# Tuning an antibody Fv against a putative pre-16S rRNA nuclease

The target was a putative pre-16S rRNA nuclease from Candidatus Saccharibacteria, possibly one domain of the full protein. The binder was a 222-residue antibody Fv.

Target sequence: MKQLERLMALDVGARRIGVAFGDNEVRLASPAKAVENDGQALAEICRLVVNHRIKTVVVGLPRNAEGLETKQSEYCRQFADDLGDAMSVNSIRDVEVVFQDESLTSVQAEAMLRRDKKHFKEQMLRDGTLDSQAAVVILTDYLGGVK

Starting binder: VH: EVQLQQSGPELVKPGASVKMSCKASGYTSAIIYIHWVKQKPGQGLEWIGYIILEEGYAKYNEKFKGKATLTSDKSSSTAYMELSSLTSEDSAVYYCARLNSPNYWGQGTLVTVSA VL: DIVMTQSPATLSVTPGDRVSLSCRASQSIEGFLHWYRQKSHESPRLLIKYARLLESGIPSRFSGSGSGSDFTLSINSVEPEDVGVYYCQNAYSATITFGSGTKLEIK

Modelled complex:
Amino acid sequence: MKQLERLMALDVGARRIGVAFGDNEVRLASPAKAVENDGQALAEICRLVVNHRIKTVVVGLPRNAEGLETKQSEYCRQFADDLGDAMSVNSIRDVEVVFQDESLTSVQAEAMLRRDKKHFKEQMLRDGTLDSQAAVVILTDYLGGVK
Amino acid sequence: EVQLQQSGPELVKPGASVKMSCKASGYTSAIIYIHWVKQKPGQGLEWIGYIILEEGYAKYNEKFKGKATLTSDKSSSTAYMELSSLTSEDSAVYYCARLNSPNYWGQGTLVTVSA
Amino acid sequence: DIVMTQSPATLSVTPGDRVSLSCRASQSIEGFLHWYRQKSHESPRLLIKYARLLESGIPSRFSGSGSGSDFTLSINSVEPEDVGVYYCQNAYSATITFGSGTKLEIK
């Protein structure tokens, strides 16, 4: 019998980190308010992990058209290492950090959806989730691969 | 092998401006935060702000808004800080630094404001 | 802004002494505190990140403890090379603040 596990996906950007939540039972990803990537990013993400009882943090790992890691991928890997350190020293245990390769096609499809849906865009601006749509794609892809 | 190399010392007159540089090398990341820190002789450390080299986006300590201006040149991996309307209170060593992992500091740029 | 208060301002010790340096934040910063040492005429050097994680290349005689608002840097057996000024840094908030420093001297 598989235990219910809650997941959080991160789309790590220079100014903002997109956030999405989901679980292994319903397997749907929902956007959350993005986190400012400043001096508080790791502290805020640790609070989200605790408050949402997250078991797995999924960090998006971008790849170029040739399927190779980029300088942005290295930044994401360094961010994940820092997050692991921050969780460890704040007594956040039994939380796994994993990567999900970002497909260029998925990112392009998500960007087109946001552009074409004015009503959704206005709602996302009001609730602060506009910058989290890439994280929804990351988590959706991850959940689609987990059997 | 991350290195932050800062420009040399500056002797400037009150009321003038000065612009110093911080060249980053050995970075593998596409996103590089460069922080600036002031230290007056025999005194502690004051955070001025940071700039993201790739985007040129800067964030300032409120105390230094209007005094310091941060800019960058992505092609040369160089951050710049300009200090305006200099007074003797601006005489200090100014460091550029990466304050998160990895943590590295430049060697500092001495600014002396003298009539 | 989060004010970082360090004590004592100056600490004079004999090589081999065990010492403790205090840093207090004006509000909780959880475990998000860094410690630096600055030797005369040098740039600061990170010793301890996130209150207790020793930075690579730093001798094991250094250790850190605390969480919330009260933090301690300890040197188990002071060596002459440890002379310098020690700063704590708030790594919790968007506005970075440093303590006023503790100067460590050898008698």

The site joined a loop carrying A14 and R15, an acidic loop from E36 to G39, and helical surfaces spanning Q40 to C46 and K71 to N90. Target residues have no prefix, while H: and L: mark the binder's heavy and light chains, each numbered sequentially.

Every structure and binding effect here was computed, and none was measured. Each design was built on, and compared with, the best one so far, called the reference.

## 1. H:A30G

H:A30G ranked worse than the starting binder and was dropped. In CDR-H1, the alanine had rested against K71 and Q72 and made a backbone-to-backbone hydrogen bond with K71. Glycine kept the bond but lost the packing, and H:Y33 gained a hydrogen bond to N37. Even one methyl group seemed useful here, perhaps also because it restrained the loop.

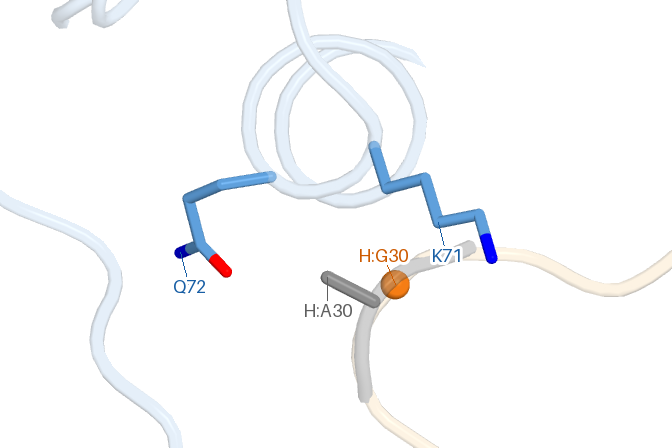
H:A30G is shown beside K71 and Q72, with the old side chain gray, the new one orange and target residues blue. Only one of the repeated predictions is pictured each time, with dashes for its possible hydrogen bonds; the text goes by what most predictions agree on, which may be fewer bonds.

## 2. H:I52L/H:E54D/L:Y92F

The model judged H:I52L/H:E54D/L:Y92F more likely to bind, making it the new reference. In CDR-H2, isoleucine had touched A14, whereas leucine reached both A14 and R15. Neither acid at H:54 made lasting contact. In CDR-L3, removing the tyrosine hydroxyl cost a hydrogen bond to R47, but the ring stayed against A43.

Nearby, H:K59 added a salt bridge to E36, H:E55 leaned on R15, and H:Y33 gained a hydrogen bond to N37 while leaving Y75. A closer fit around the target's loops may have helped, although no single mutation could be credited.

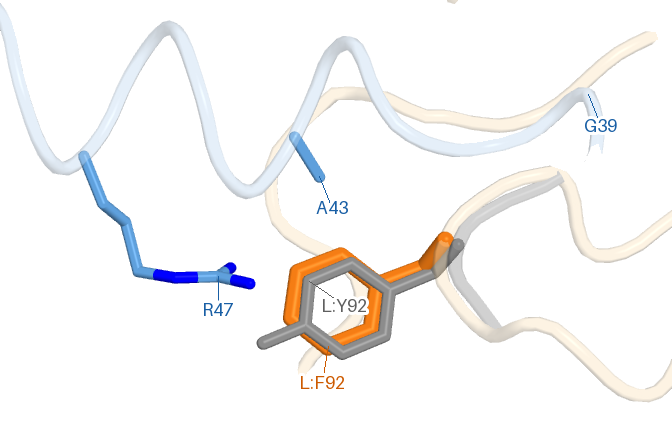
L:Y92F is shown with G39, A43 and R47.

## 3. L:Y50R

L:Y50R was predicted to be strongly deleterious and was rejected. The CDR-L2 tyrosine had lain against L42, D85 and V89; with arginine, the model could not place the binder reliably. A positive charge might seem suited to D85, but a flexible, charged side chain was probably a poor substitute for a ring covering leucine and valine.

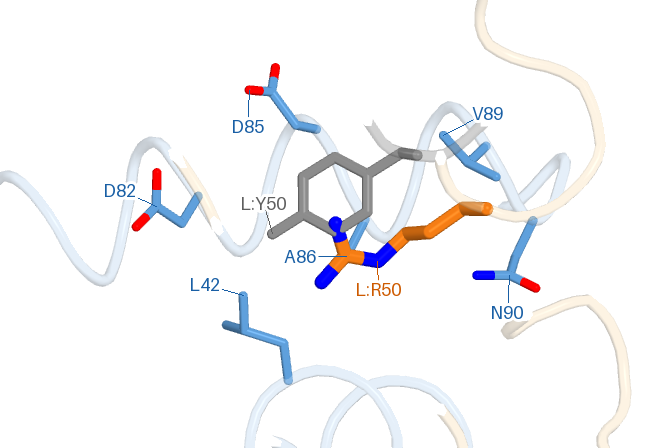
L:Y50R is shown with neighbors including L42, D85 and V89.

## 4. H:I31L/H:Y57F

H:I31L/H:Y57F ranked worse, so the reference stayed. The CDR-H1 isoleucine had nestled against G13, A14 and Y75, but leucine kept no consistent contact. In CDR-H2, phenylalanine lay against R15 as tyrosine had. The H:K59 bridge to E36 also disappeared, as did contacts from H:E55 to R15 and H:S101 to Q78. Leucine's different branching may have spoiled the fit, though it was not tested alone.

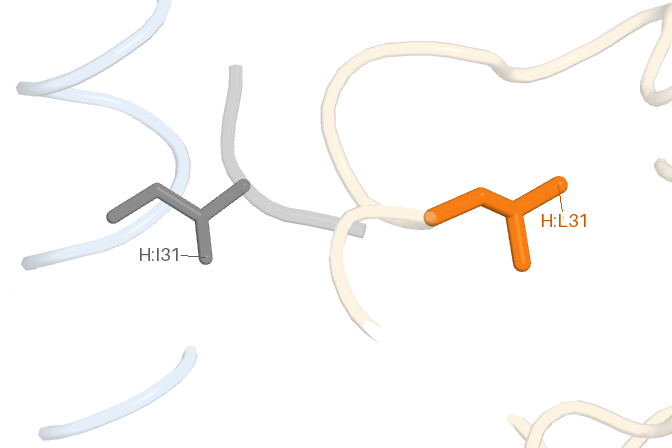
H:I31L is shown with the old binder laid onto the new pose and no target residue close enough to draw.

## 5. H:T28K/L:F32L/L:I96L

By the model, H:T28K/L:F32L/L:I96L was far less likely to bind, and it was discarded. No dependable pose remained to inspect. In the reference, H:T28 had only grazed K71 and E74, and L:I96 had no regular partner, whereas L:F32 in CDR-L1 had covered L42, A43 and A86. Shrinking that ring was a plausible cause, but the other mutations could have contributed.

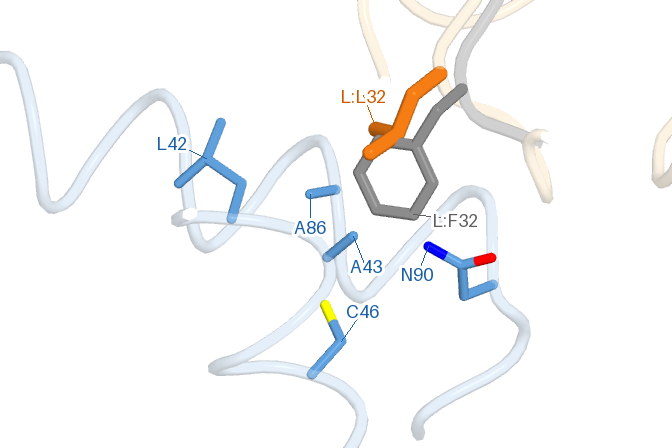
L:F32L is shown with L42, A43, C46, A86 and N90.

## 6. L:R52W

L:R52W ranked far worse and was not kept. This CDR-L2 arginine had rested on V89 and hydrogen-bonded to its backbone. With tryptophan, the binder's position became uncertain. Arginine's long, flexible side chain can reach exposed carbonyls near the end of a helix, which a rigid, bulky indole probably could not do here.

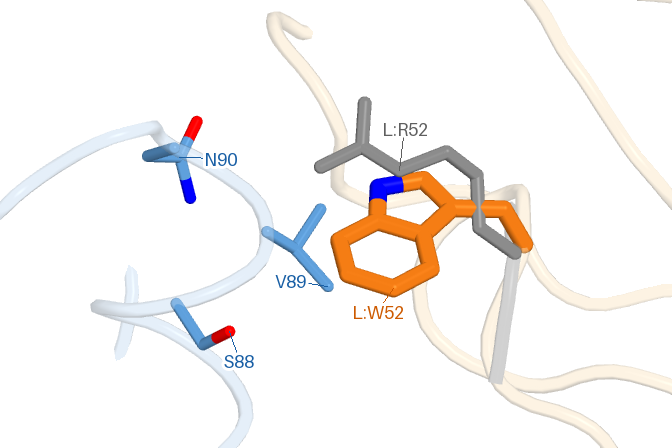
L:R52W is shown with S88, V89 and N90.

## 7. H:Y33Q

H:Y33Q was predicted to be beneficial and became the reference. The CDR-H1 tyrosine had hydrogen-bonded to the backbones of A14 and N37, with a further bond to N37. Glutamine kept only the N37 backbone bond. Contacts from H:E55 to R15 and H:S101 to Q78 also went, along with the salt bridge from L:E30 to R47. These losses did not explain the gain, though a slimmer polar side chain may have fitted more easily between the loops.

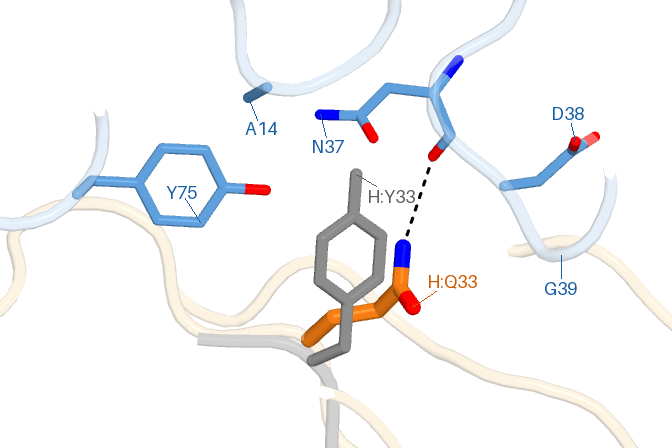
H:Y33Q is shown with neighbors including A14, N37 and Y75.

## 8. H:Y50F/H:S101N

H:Y50F/H:S101N ranked better, and both mutations were carried forward. In CDR-H2, phenylalanine sat against D38 just as tyrosine had, suggesting that the hydroxyl was dispensable. In CDR-H3, serine had hydrogen-bonded to D82; asparagine bonded to it through the binder's backbone and also nestled against it. That added packing may have helped, but the two mutations were not separated.

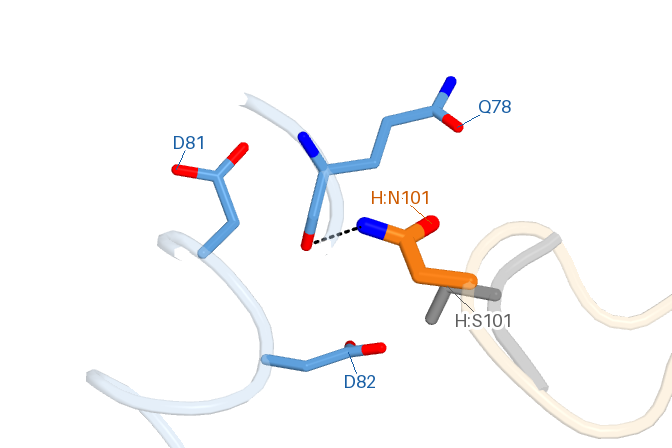
H:S101N is shown with Q78, D81 and D82.

## 9. H:Y27D/H:Q33F/H:E55D

H:Y27D/H:Q33F/H:E55D was less likely to bind, according to the model, and was set aside. Aspartate at H:27 lost the tyrosine's faint contact with K71. Phenylalanine at H:33, unable to hydrogen-bond through its side chain, exchanged the N37 bond for packing against A14 and Y75. At H:55, simple contact with R15 became a salt bridge.

CDR-H1 also rearranged: H:A30 lost its bond and packing with K71 and met E74, H:I31 met Y75, and H:I32 left A14. The lost backbone bonds may have outweighed the new salt bridge.

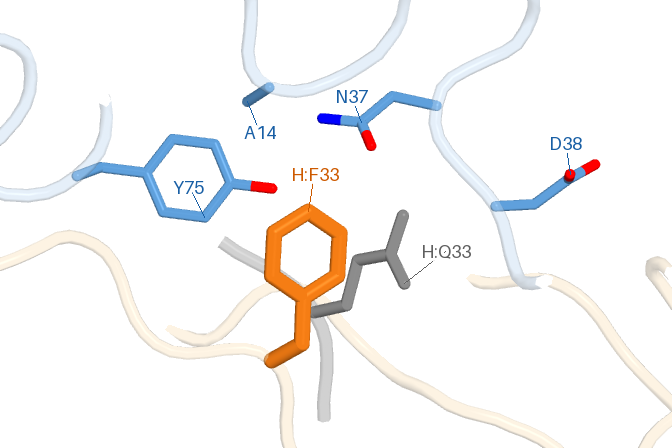
H:Q33F is shown with A14, N37, D38 and Y75.

## 10. H:E55W/L:Y50E/L:A91Y

The predicted effect of H:E55W/L:Y50E/L:A91Y was strongly deleterious, and the reference stood. The model found no convincing arrangement for the complex. Previously, H:E55 had touched R15, L:A91 had skimmed G39, and L:Y50 had covered L42, D85, A86 and V89. Losing that tyrosine again accompanied a large drop, this time with an acid introduced near D85. The two bulky additions might also have crowded the interface.

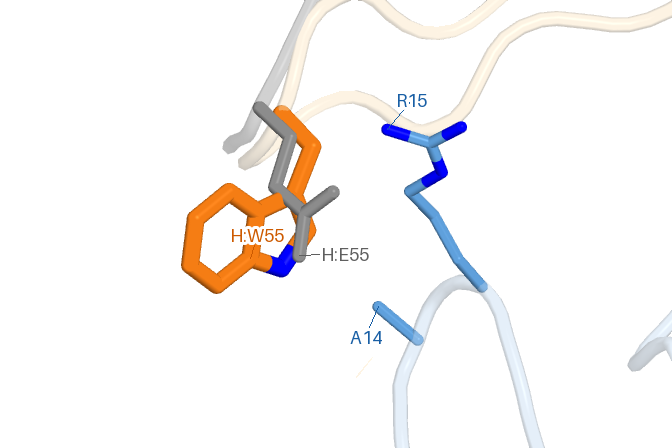
H:E55W is shown with A14 and R15, with the variant laid onto the earlier design's pose.

## 11. H:L52Q/H:K59E

H:L52Q/H:K59E ranked far worse and was abandoned. Glutamine at H:52 still touched A14 and added a hydrogen bond to its backbone, but lost R15. At H:59, lysine had formed salt bridges with E36 and D38, and glutamate now put a negative charge beside both. Repulsion was the likeliest explanation, although the charge reversal was not isolated. Meanwhile, H:I32 left A14 and Y75, and H:I31 met A14 and Q72.

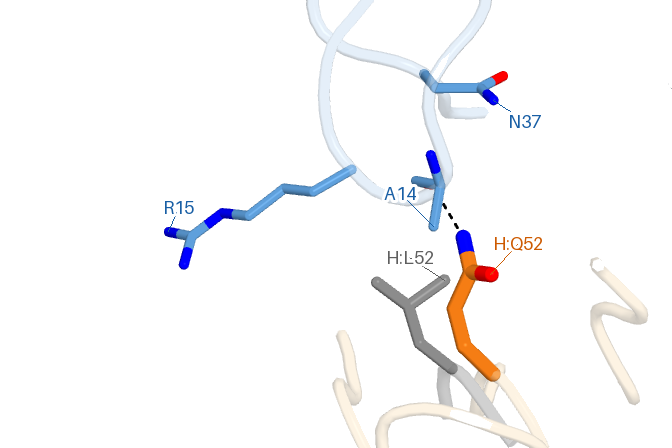
H:L52Q is shown with A14, R15 and N37.

## 12. H:P102G/L:G31Q

The model rated H:P102G/L:G31Q less likely to bind, so neither mutation was kept. Glycine in CDR-H3 lost the proline's marginal contact with Q78. In CDR-L1, glutamine touched V89 and N90 but gave up the glycine's backbone hydrogen bond to N90. In CDR-H1, H:S29 left E74, H:A30 met Q72, and H:I31 replaced H:I32 against A14 and Y75. Either the lost bond or a floppier CDR-H3 could have been responsible.

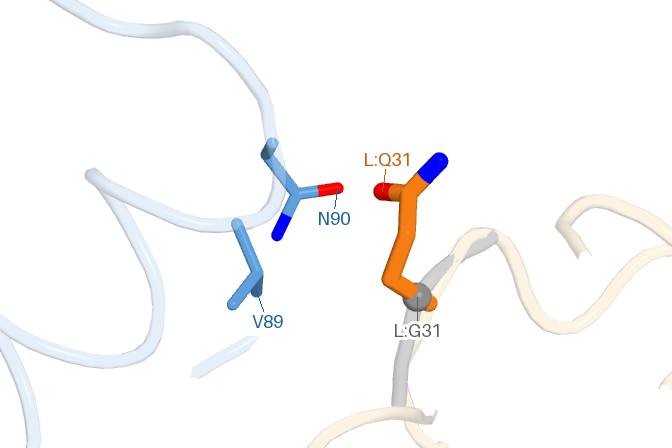
L:G31Q is shown with V89 and N90.

## 13. H:S29E

H:S29E was predicted to be neutral, leaving the reference unchanged. This CDR-H1 serine had touched E74 and hydrogen-bonded to Q78. Glutamate lost the bond but lay along E74, Y75 and Q78, so broader packing may have compensated. H:A30 met Q72, H:I31 met G13 and A14, and H:I32 withdrew from A14 and Y75.

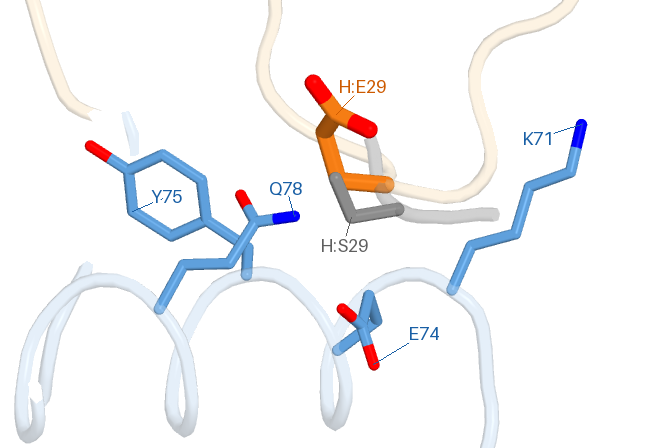
H:S29E is shown with K71, E74, Y75 and Q78.

## 14. H:T28E

H:T28E ranked about level with the reference and was not adopted. Threonine had brushed K71 and E74 at the edge of CDR-H1. Glutamate only brushed K71, forming no salt bridge, so its charge apparently had little to act on. H:S29 left E74, and H:30 to H:32 shifted as in design 13.

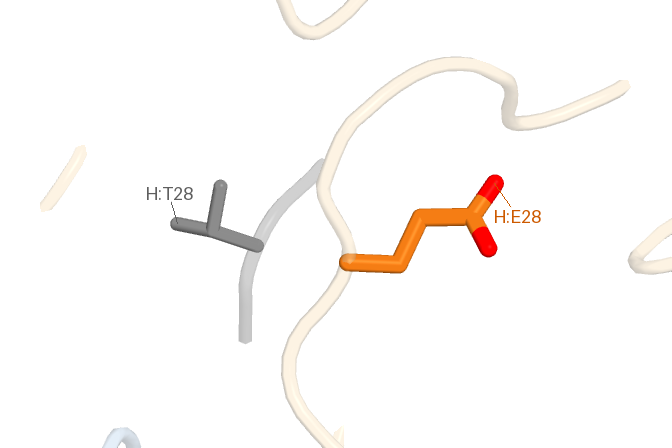
H:T28E is shown with the old binder laid onto the new pose and no target residue near enough to draw.

## 15. H:T28Q

With H:T28Q, the binder was about as likely to bind as the reference, by the model, and threonine stayed. Glutamine kept the same glancing contacts with K71 and E74, consistent with a peripheral position. The shift at H:30 to H:32 recurred, suggesting that it reflected play in the modelled loop more than any particular mutation.

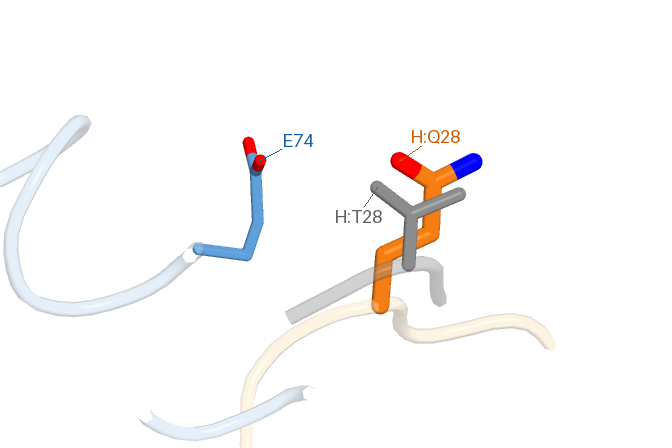
H:T28Q is shown beside E74.

## 16. H:N101L

The prediction for H:N101L was neutral, and asparagine was retained. Leucine still rested against D82 but lacked the backbone hydrogen bond. H:S29 left E74, and the familiar CDR-H1 shift returned. That a nonpolar residue did as well suggested that filling the space beside D82 mattered more than bonding to it.

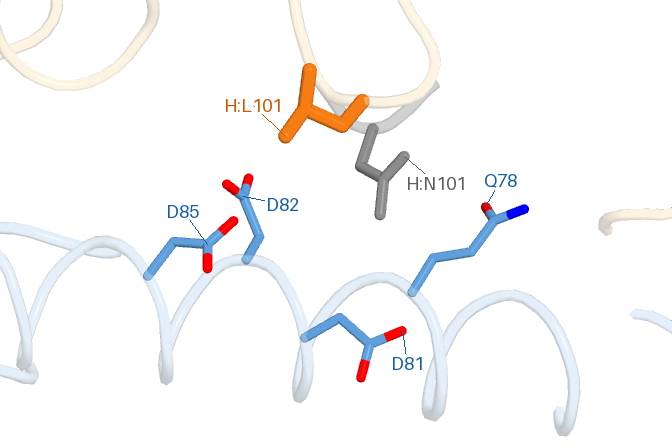
H:N101L is shown with Q78, D81, D82 and D85.

## What the target wants from a binder

Design 8 was the best overall. It carried H:Y33Q/H:Y50F/H:I52L/H:E54D/H:S101N/L:Y92F, ranked far better than the start, and had a confidently predicted interface.

Final binder: VH: EVQLQQSGPELVKPGASVKMSCKASGYTSAIIQIHWVKQKPGQGLEWIGFILLDEGYAKYNEKFKGKATLTSDKSSSTAYMELSSLTSEDSAVYYCARLNNPNYWGQGTLVTVSA VL: DIVMTQSPATLSVTPGDRVSLSCRASQSIEGFLHWYRQKSHESPRLLIKYARLLESGIPSRFSGSGSGSDFTLSINSVEPEDVGVYYCQNAFSATITFGSGTKLEIK

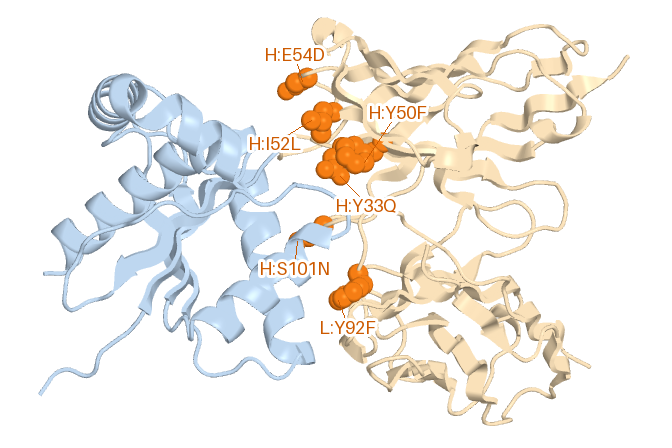
The whole final complex is shown with the target pale blue, the binder pale orange and side chains differing from the start as orange spheres.

On the helical patch of L42, A43, A86 and V89, the predictions favored aromatic cover from L:Y50 and, less directly tested, L:F32. Arginine at L:52 and glycine at L:31 supplied hydrogen bonds to V89 and N90. L:F92, L:L53 and the L:K49 salt bridge to D85 completed this side.

At the target's loops, the favored design offered glutamine at H:33 for the N37 backbone, a positive charge at H:59 for E36 and D38, leucine at H:52 for A14 and R15, and rings at H:50 and H:57. Along the long helix, it kept alanine at H:30 against K71, followed by isoleucines at H:31 and H:32. H:R98 bonded to Q78, and either asparagine or leucine served at H:101. H:28 and H:29 tolerated the single polar substitutions tried.

The predictions argued against charge at L:50, tryptophan at L:52 and glycine at H:30. With less certainty, because the mutations came in groups, they also disfavored an acid facing E36 and D38, a smaller side chain at L:32, and trading backbone hydrogen bonds for extra packing at H:33 or L:31.